The starting design is a 64-residue minibinder whose two helices sit against peptide deformylase from Rhodobacterales.

Starting binder: NRIEEIIKALRKIHIALRQRKVALEYAIENGAKGREELERELAITDAVRETVLEIIQELEEMLQ

Target: MAVRPLVLHPDPRLREVCAPVPRGADHAALIADLFETLYAAGGRGLAAPQIGVGVRVFVMDAWWKTGGAAPIAFVNPRIAGRAKAVQIGEEACLSIPGQARRVARPDWVELDWTDAQGATRHDRFAGIEAAIVCHEIDHLDGILILDHPDMPE

This is the structural model for those sequences.
Amino acid sequence: MAVRPLVLHPDPRLREVCAPVPRGADHAALIADLFETLYAAGGRGLAAPQIGVGVRVFVMDAWWKTGGAAPIAFVNPRIAGRAKAVQIGEEACLSIPGQARRVARPDWVELDWTDAQGATRHDRFAGIEAAIVCHEIDHLDGILILDHPDMPE
Amino acid sequence: NRIEEIIKALRKIHIALRQRKVALEYAIENGAKGREELERELAITDAVRETVLEIIQELEEMLQ
Repeated sequence: MAVRPLVLHPDPRLREVCAPVPRGADHAALIADLFETLYAAGGRGLAAPQIGVGVRVFVMDAWWKTGGAAPIAFVNPRIAGRAKAVQIGEEACLSIPGQARRVARPDWVELDWTDAQGATRHDRFAGIEAAIVCHEIDHLDGILILDHPDMPE
Repeated sequence: NRIEEIIKALRKIHIALRQRKVALEYAIENGAKGREELERELAITDAVRETVLEIIQELEEMLQ
């Protein structure tokens, strides 16, 4: 368990499409490092490529800074559905210091993933959690907030 | 600030209901006795959680 150096834009590792985690692979150390790095950097989500590991894993804890910590680890996540309606919010990226962007995201997403214990999960995430999920899944596909139109206020 | 305090309280309820959803799903997956009752409790938990999320979103829109 360690705080890892962040991979910073324009490092080409941020542009690679991440590989799926094989069934039964041990990812506990990776997940622990992702959470440690997330909390040290003051973020709400972090994807494995942001610490130099090109696999389809991310972590989220949307509200830990305001109380009510809710950590979730996502292995091999897949968007199974999304709202037609969008929300526009300000997004910052730990790998792109000092730059924020107003990004349109679905109001909600349905997600299939494997949890840290290896169990298959399905759930719907709304509001800020939907935006974080989309942001982190973009990282797994080599997509950065800079690729999205900067929406006006 | 009172709206922000209400949002924080509702988020705690949402988090607890998500944890309960996971616990109920785990029990059902592992063959716990009373599956039909657990499935009904899961459906209620999800319905309440969905309502809580909708209220949070409306309150957050009021703050913008």

On the binder's first helix, R11, H14 and I15 gather around target W63, while R18 meets target I72 and forms a salt bridge with target E129. Binder K21 hydrogen-bonds to the backbone of target H122, and binder E25 pairs with target R121. From the second helix, R49 pairs with target D123.

Every structure and outcome here is computed; none is measured. Each mutant is compared with the baseline, the best design so far.

## Y26R

What happens when arginine replaces tyrosine on the first helix?

Result: Computed binding goes up sharply, and Y26R joins the baseline. The tyrosine only grazes target R121, whereas the arginine forms a salt bridge with target D115 and a hydrogen bond with target Q117. These seem to outweigh the nearby positive charge of R121.

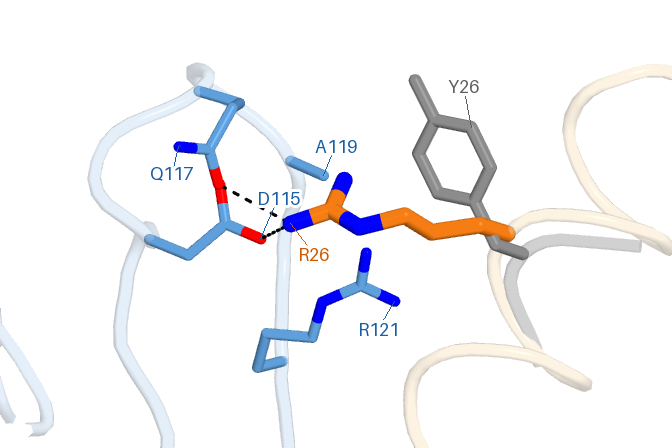
Y26R, with the old side chain gray, the new one orange, and target D115, Q117, A119 and R121 blue. Only one of the repeated predictions is pictured each time, with dashes for its possible hydrogen bonds; only those that persist from model to model count as bonds in the text.

## R18H

Can histidine stand in for the binder's R18?

Result: This mutant is predicted to bind far worse. Arginine lies against target I72 and F125 and pairs with target E129. With the shorter, mostly neutral histidine, the binder sits differently, and H18 meets target L6 and the backbone of target R4.

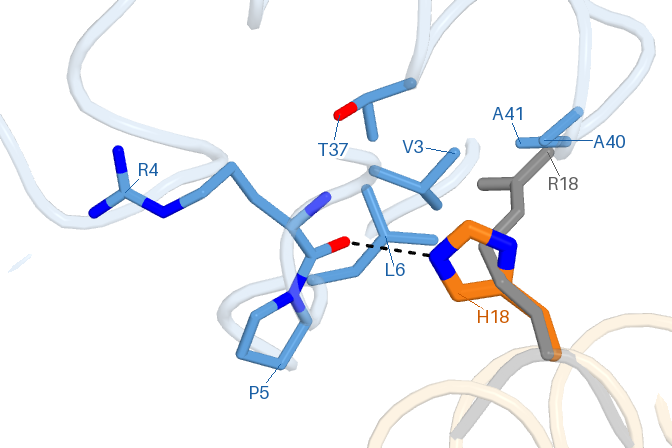
R18H, with the old binder laid onto the new pose, near target R4, P5 and L6.

## R11L

How does leucine compare with arginine beside target W63?

Result: The predicted effect is negative. Both side chains touch W63, though binder R18 loses contact with target F125. Arginine's length and charge may suit the aromatic ring better.

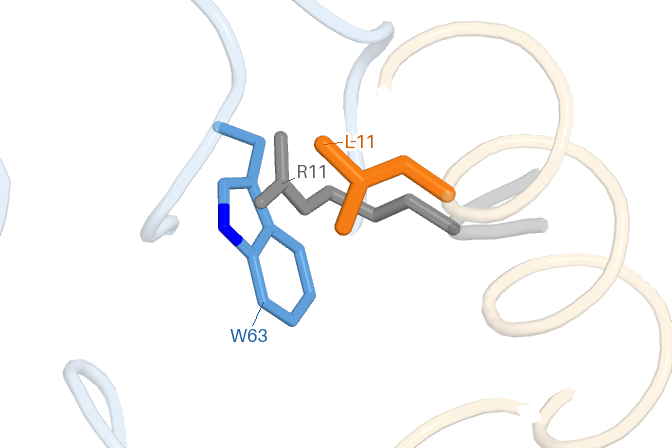
R11L beside target W63.

## V22D

What if the first helix's V22 becomes aspartate?

Result: Computed binding goes down. Like valine, aspartate only brushes target R121. Binder K21 gains a salt bridge with target D123, but binder R18 and R26 lose their respective contacts with target F125 and Q117, so the unpaired charge may unsettle its neighbours.

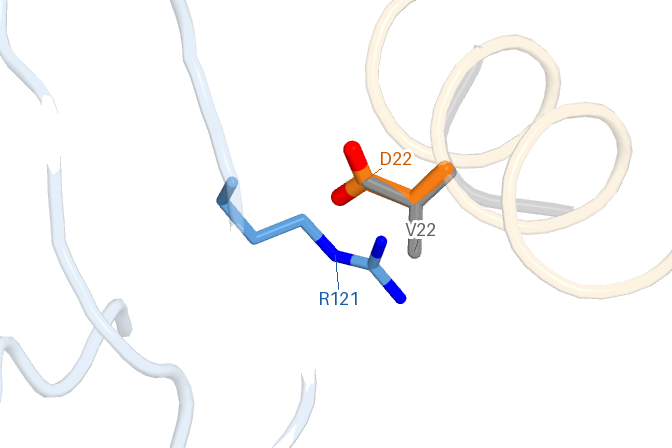
V22D near target R121.

## Q57Y

Does an aromatic ring suit the second helix in place of Q57?

Result: By the model, the mutant is far less likely to bind. Glutamine skims target D107, A126 and G127, and tyrosine skims only D107. Binder R18 also parts from target F125, perhaps because the bulky ring shifts the helices.

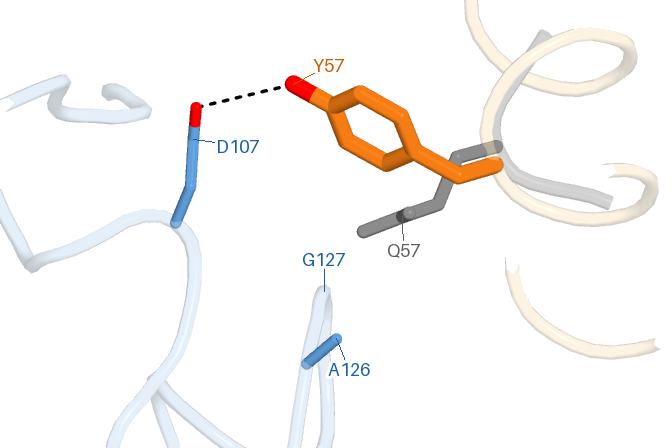
Q57Y near target D107, A126 and G127.

## H14M

What follows from trading the binder's H14 for flexible methionine?

Result: The predicted effect is strongly negative. Histidine rests against target W63, while methionine finds no lasting partner, and binder K21 loses its hydrogen bond to target H122. A flat ring may fit here better.

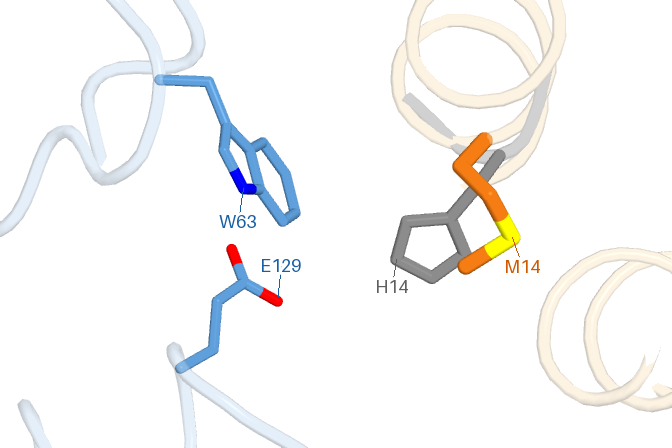
H14M with target W63 and E129.

## I15M

Is one hydrophobic side chain as good as another at binder position 15?

Result: Computed binding falls steeply. Isoleucine nestles against target W63 and A70, but the methionine mutant cannot be placed reliably. The branched shape may matter, though there are no dependable new contacts to compare.

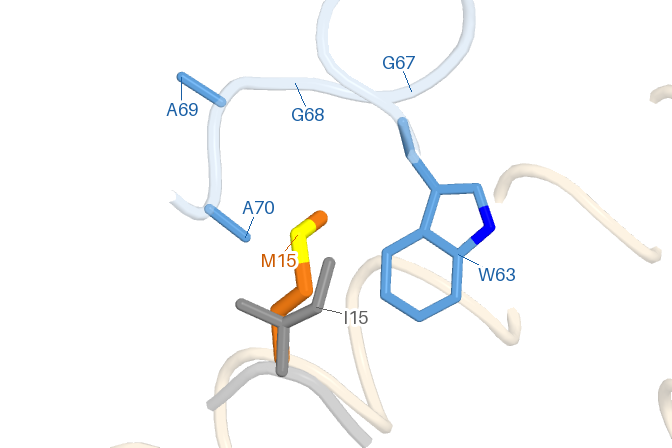
I15M with target W63, G68 and A70.

## E61K

What does reversing a charge near the end of the second helix do?

Result: The mutant is predicted to bind better, making the baseline Y26R/E61K. Neither side chain holds a contact with the target, and binder R18 loses its contact with target F125, so the contacts do not explain the gain.

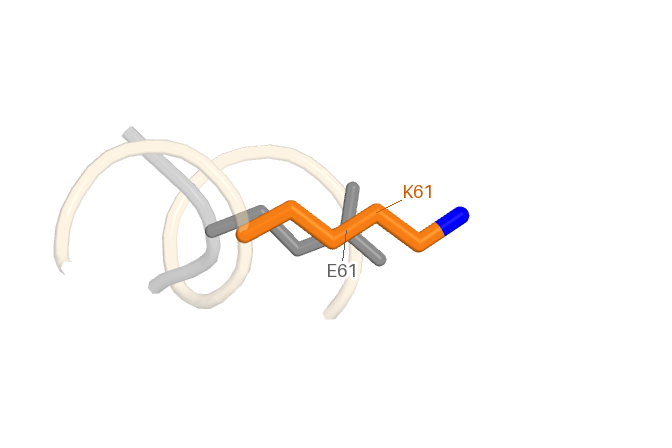
E61K, with no target residue close enough to draw.

## R18S

Can a small, polar serine serve at binder position 18?

Result: The model finds binding much less likely and gives no reliable placement. Serine presumably lacks both the reach to meet target I72 and the charge to pair with target E129, as arginine does.

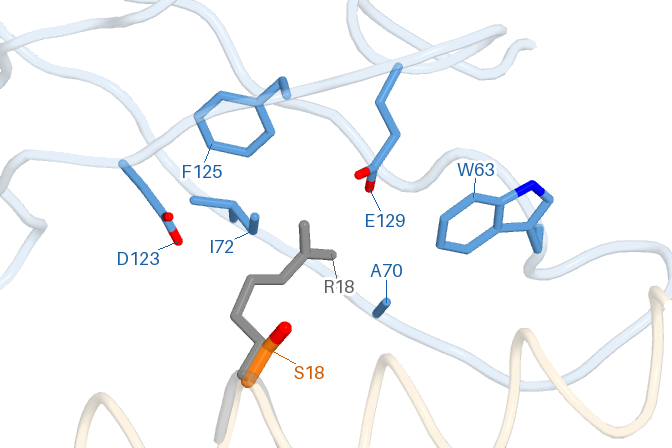
R18S laid onto the earlier design's pose, near target I72, F125 and E129.

## V22Y

How does a large tyrosine fare in place of the binder's V22?

Result: Computed binding is about the same. Where valine hardly reaches target R121, tyrosine contacts target W113, R121 and D123, with hydrogen bonds to the latter two. Binder K21 loses its bond to target H122, which may cancel the benefit. The baseline keeps valine.

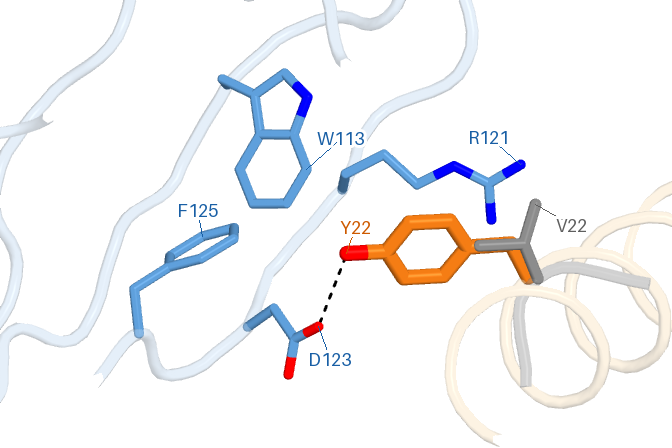
V22Y among target W113, R121, D123 and F125.

## R11V

What about a short, branched valine at binder position 11?

Result: This mutant is predicted to bind much worse. Valine still touches target W63, and binder H14 and Q57 even gain contacts, so the contacts leave the drop unexplained. As with leucine, losing a positive charge beside the ring may be the cost.

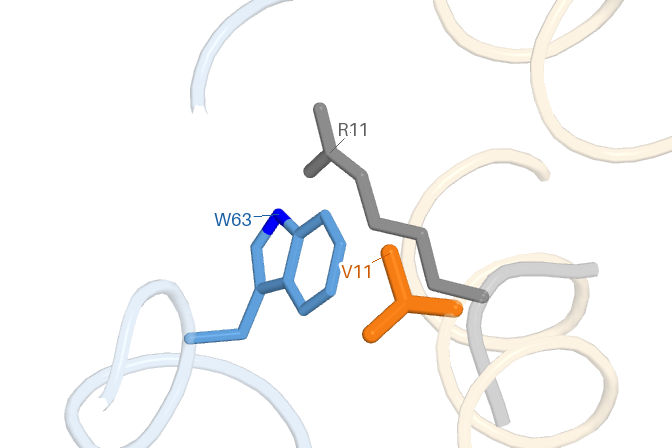
R11V beside target W63.

## E29Y

Can tyrosine take over from the first helix's E29?

Result: Computed binding goes far down. Glutamate forms a salt bridge with target R121, whereas tyrosine makes no stable contact. The missing charge pair is the likely cause.

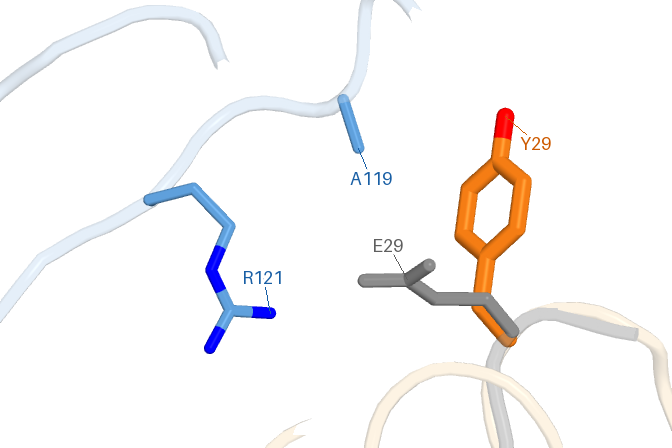
E29Y near target A119 and R121.

## K21H

What happens when the binder's K21 becomes histidine?

Result: Binding is less likely, by the model. Histidine keeps the hydrogen bond to target H122's backbone and adds contact with target D123. Binder E25 gains contacts too, but binder R26 loses its bond to target Q117, which may contribute to the decline.

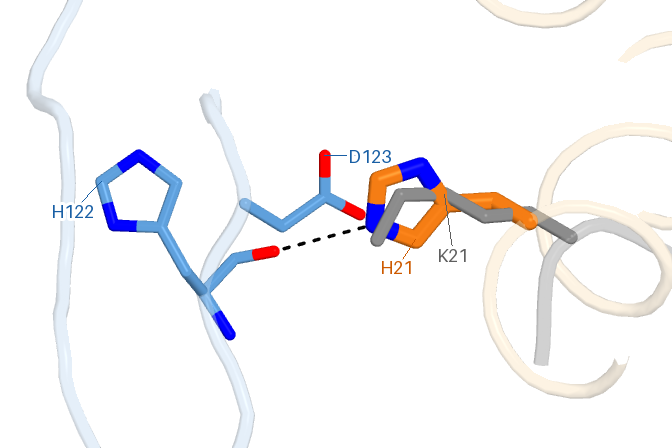
K21H with target H122 and D123.

## R49K

Does it matter which basic residue the second helix offers target D123?

Result: The predicted effect is strongly positive, and R49K enters the baseline. Lysine keeps the salt bridge, while binder R18 regains target F125 and binder E50 settles against target R124, despite nearing the like-charged D123. The slimmer lysine may let the helices seat more closely.

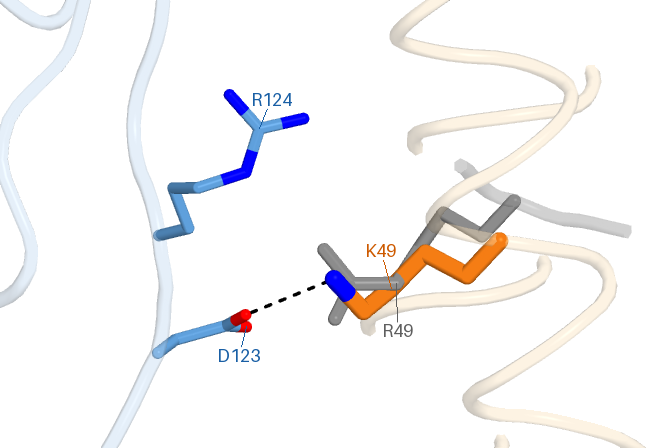
R49K with target D123 and R124.

## E25F

How does phenylalanine compare with glutamate at binder position 25?

Result: The mutant is predicted to bind far worse. The ring lies against target R121 but cannot replace the salt bridge, and binder E29 loses its own bridge to that arginine. Charge pairing appears to count for more than packing here.

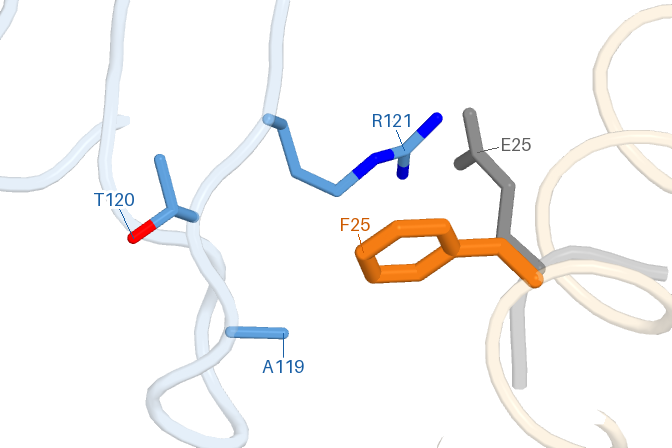
E25F near target A119, T120 and R121.

## Q57T

What if the binder's Q57 shrinks to threonine?

Result: The predicted effect is roughly neutral, and glutamine stays. Glutamine rests on target A126, which threonine scarcely reaches. Together with Q57Y, this suggests a position that tolerates a smaller side chain better than a bulky one.

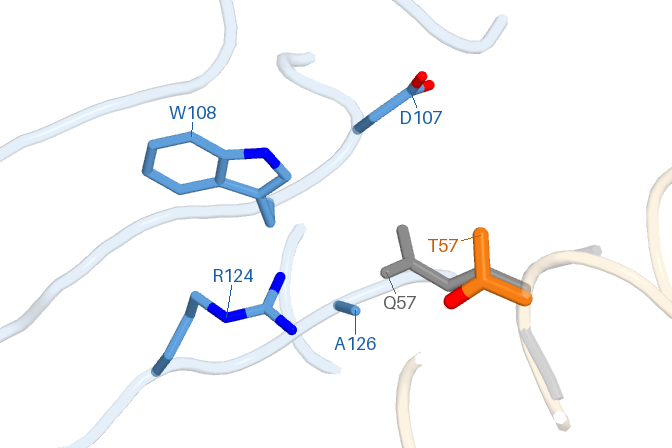
Q57T near target D107, W108, R124 and A126.

## What the target wants

The best design overall is Y26R/R49K/E61K, predicted to bind far better than the start, with a confidently modelled interface.

Its sequence: NRIEEIIKALRKIHIALRQRKVALERAIENGAKGREELERELAITDAVKETVLEIIQELEKMLQ

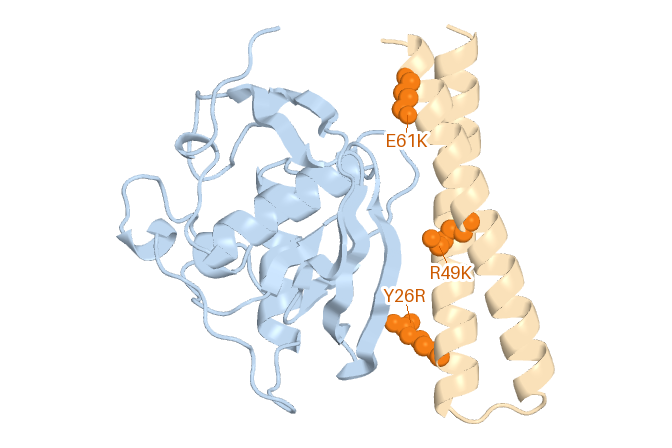
The final complex, with the target pale blue, the binder pale orange and the changed side chains as orange spheres.

The predictions favor a first helix that carries most of the interface. Around target W63, they prefer binder R11, H14 and I15: a long cation, a small ring and a branched hydrophobe. Binder R18 supplies reach and charge for target I72, F125 and E129, and binder K21 links to target H122 and D123. Glutamates at binder positions 25 and 29 pair with target R121, while arginine at 26 engages target D115 and Q117.

On the second helix, the predictions favor lysine at 49, facing target D123, and at 61, for reasons the contacts leave open. They disfavor shortening binder R11 or R18, methionine at 14 or 15, histidine at 21, aspartate at 22, and the aromatic replacements tried at 25, 29 and 57. Added contacts alone do not reliably raise computed binding, so judge each change by what it disturbs as well.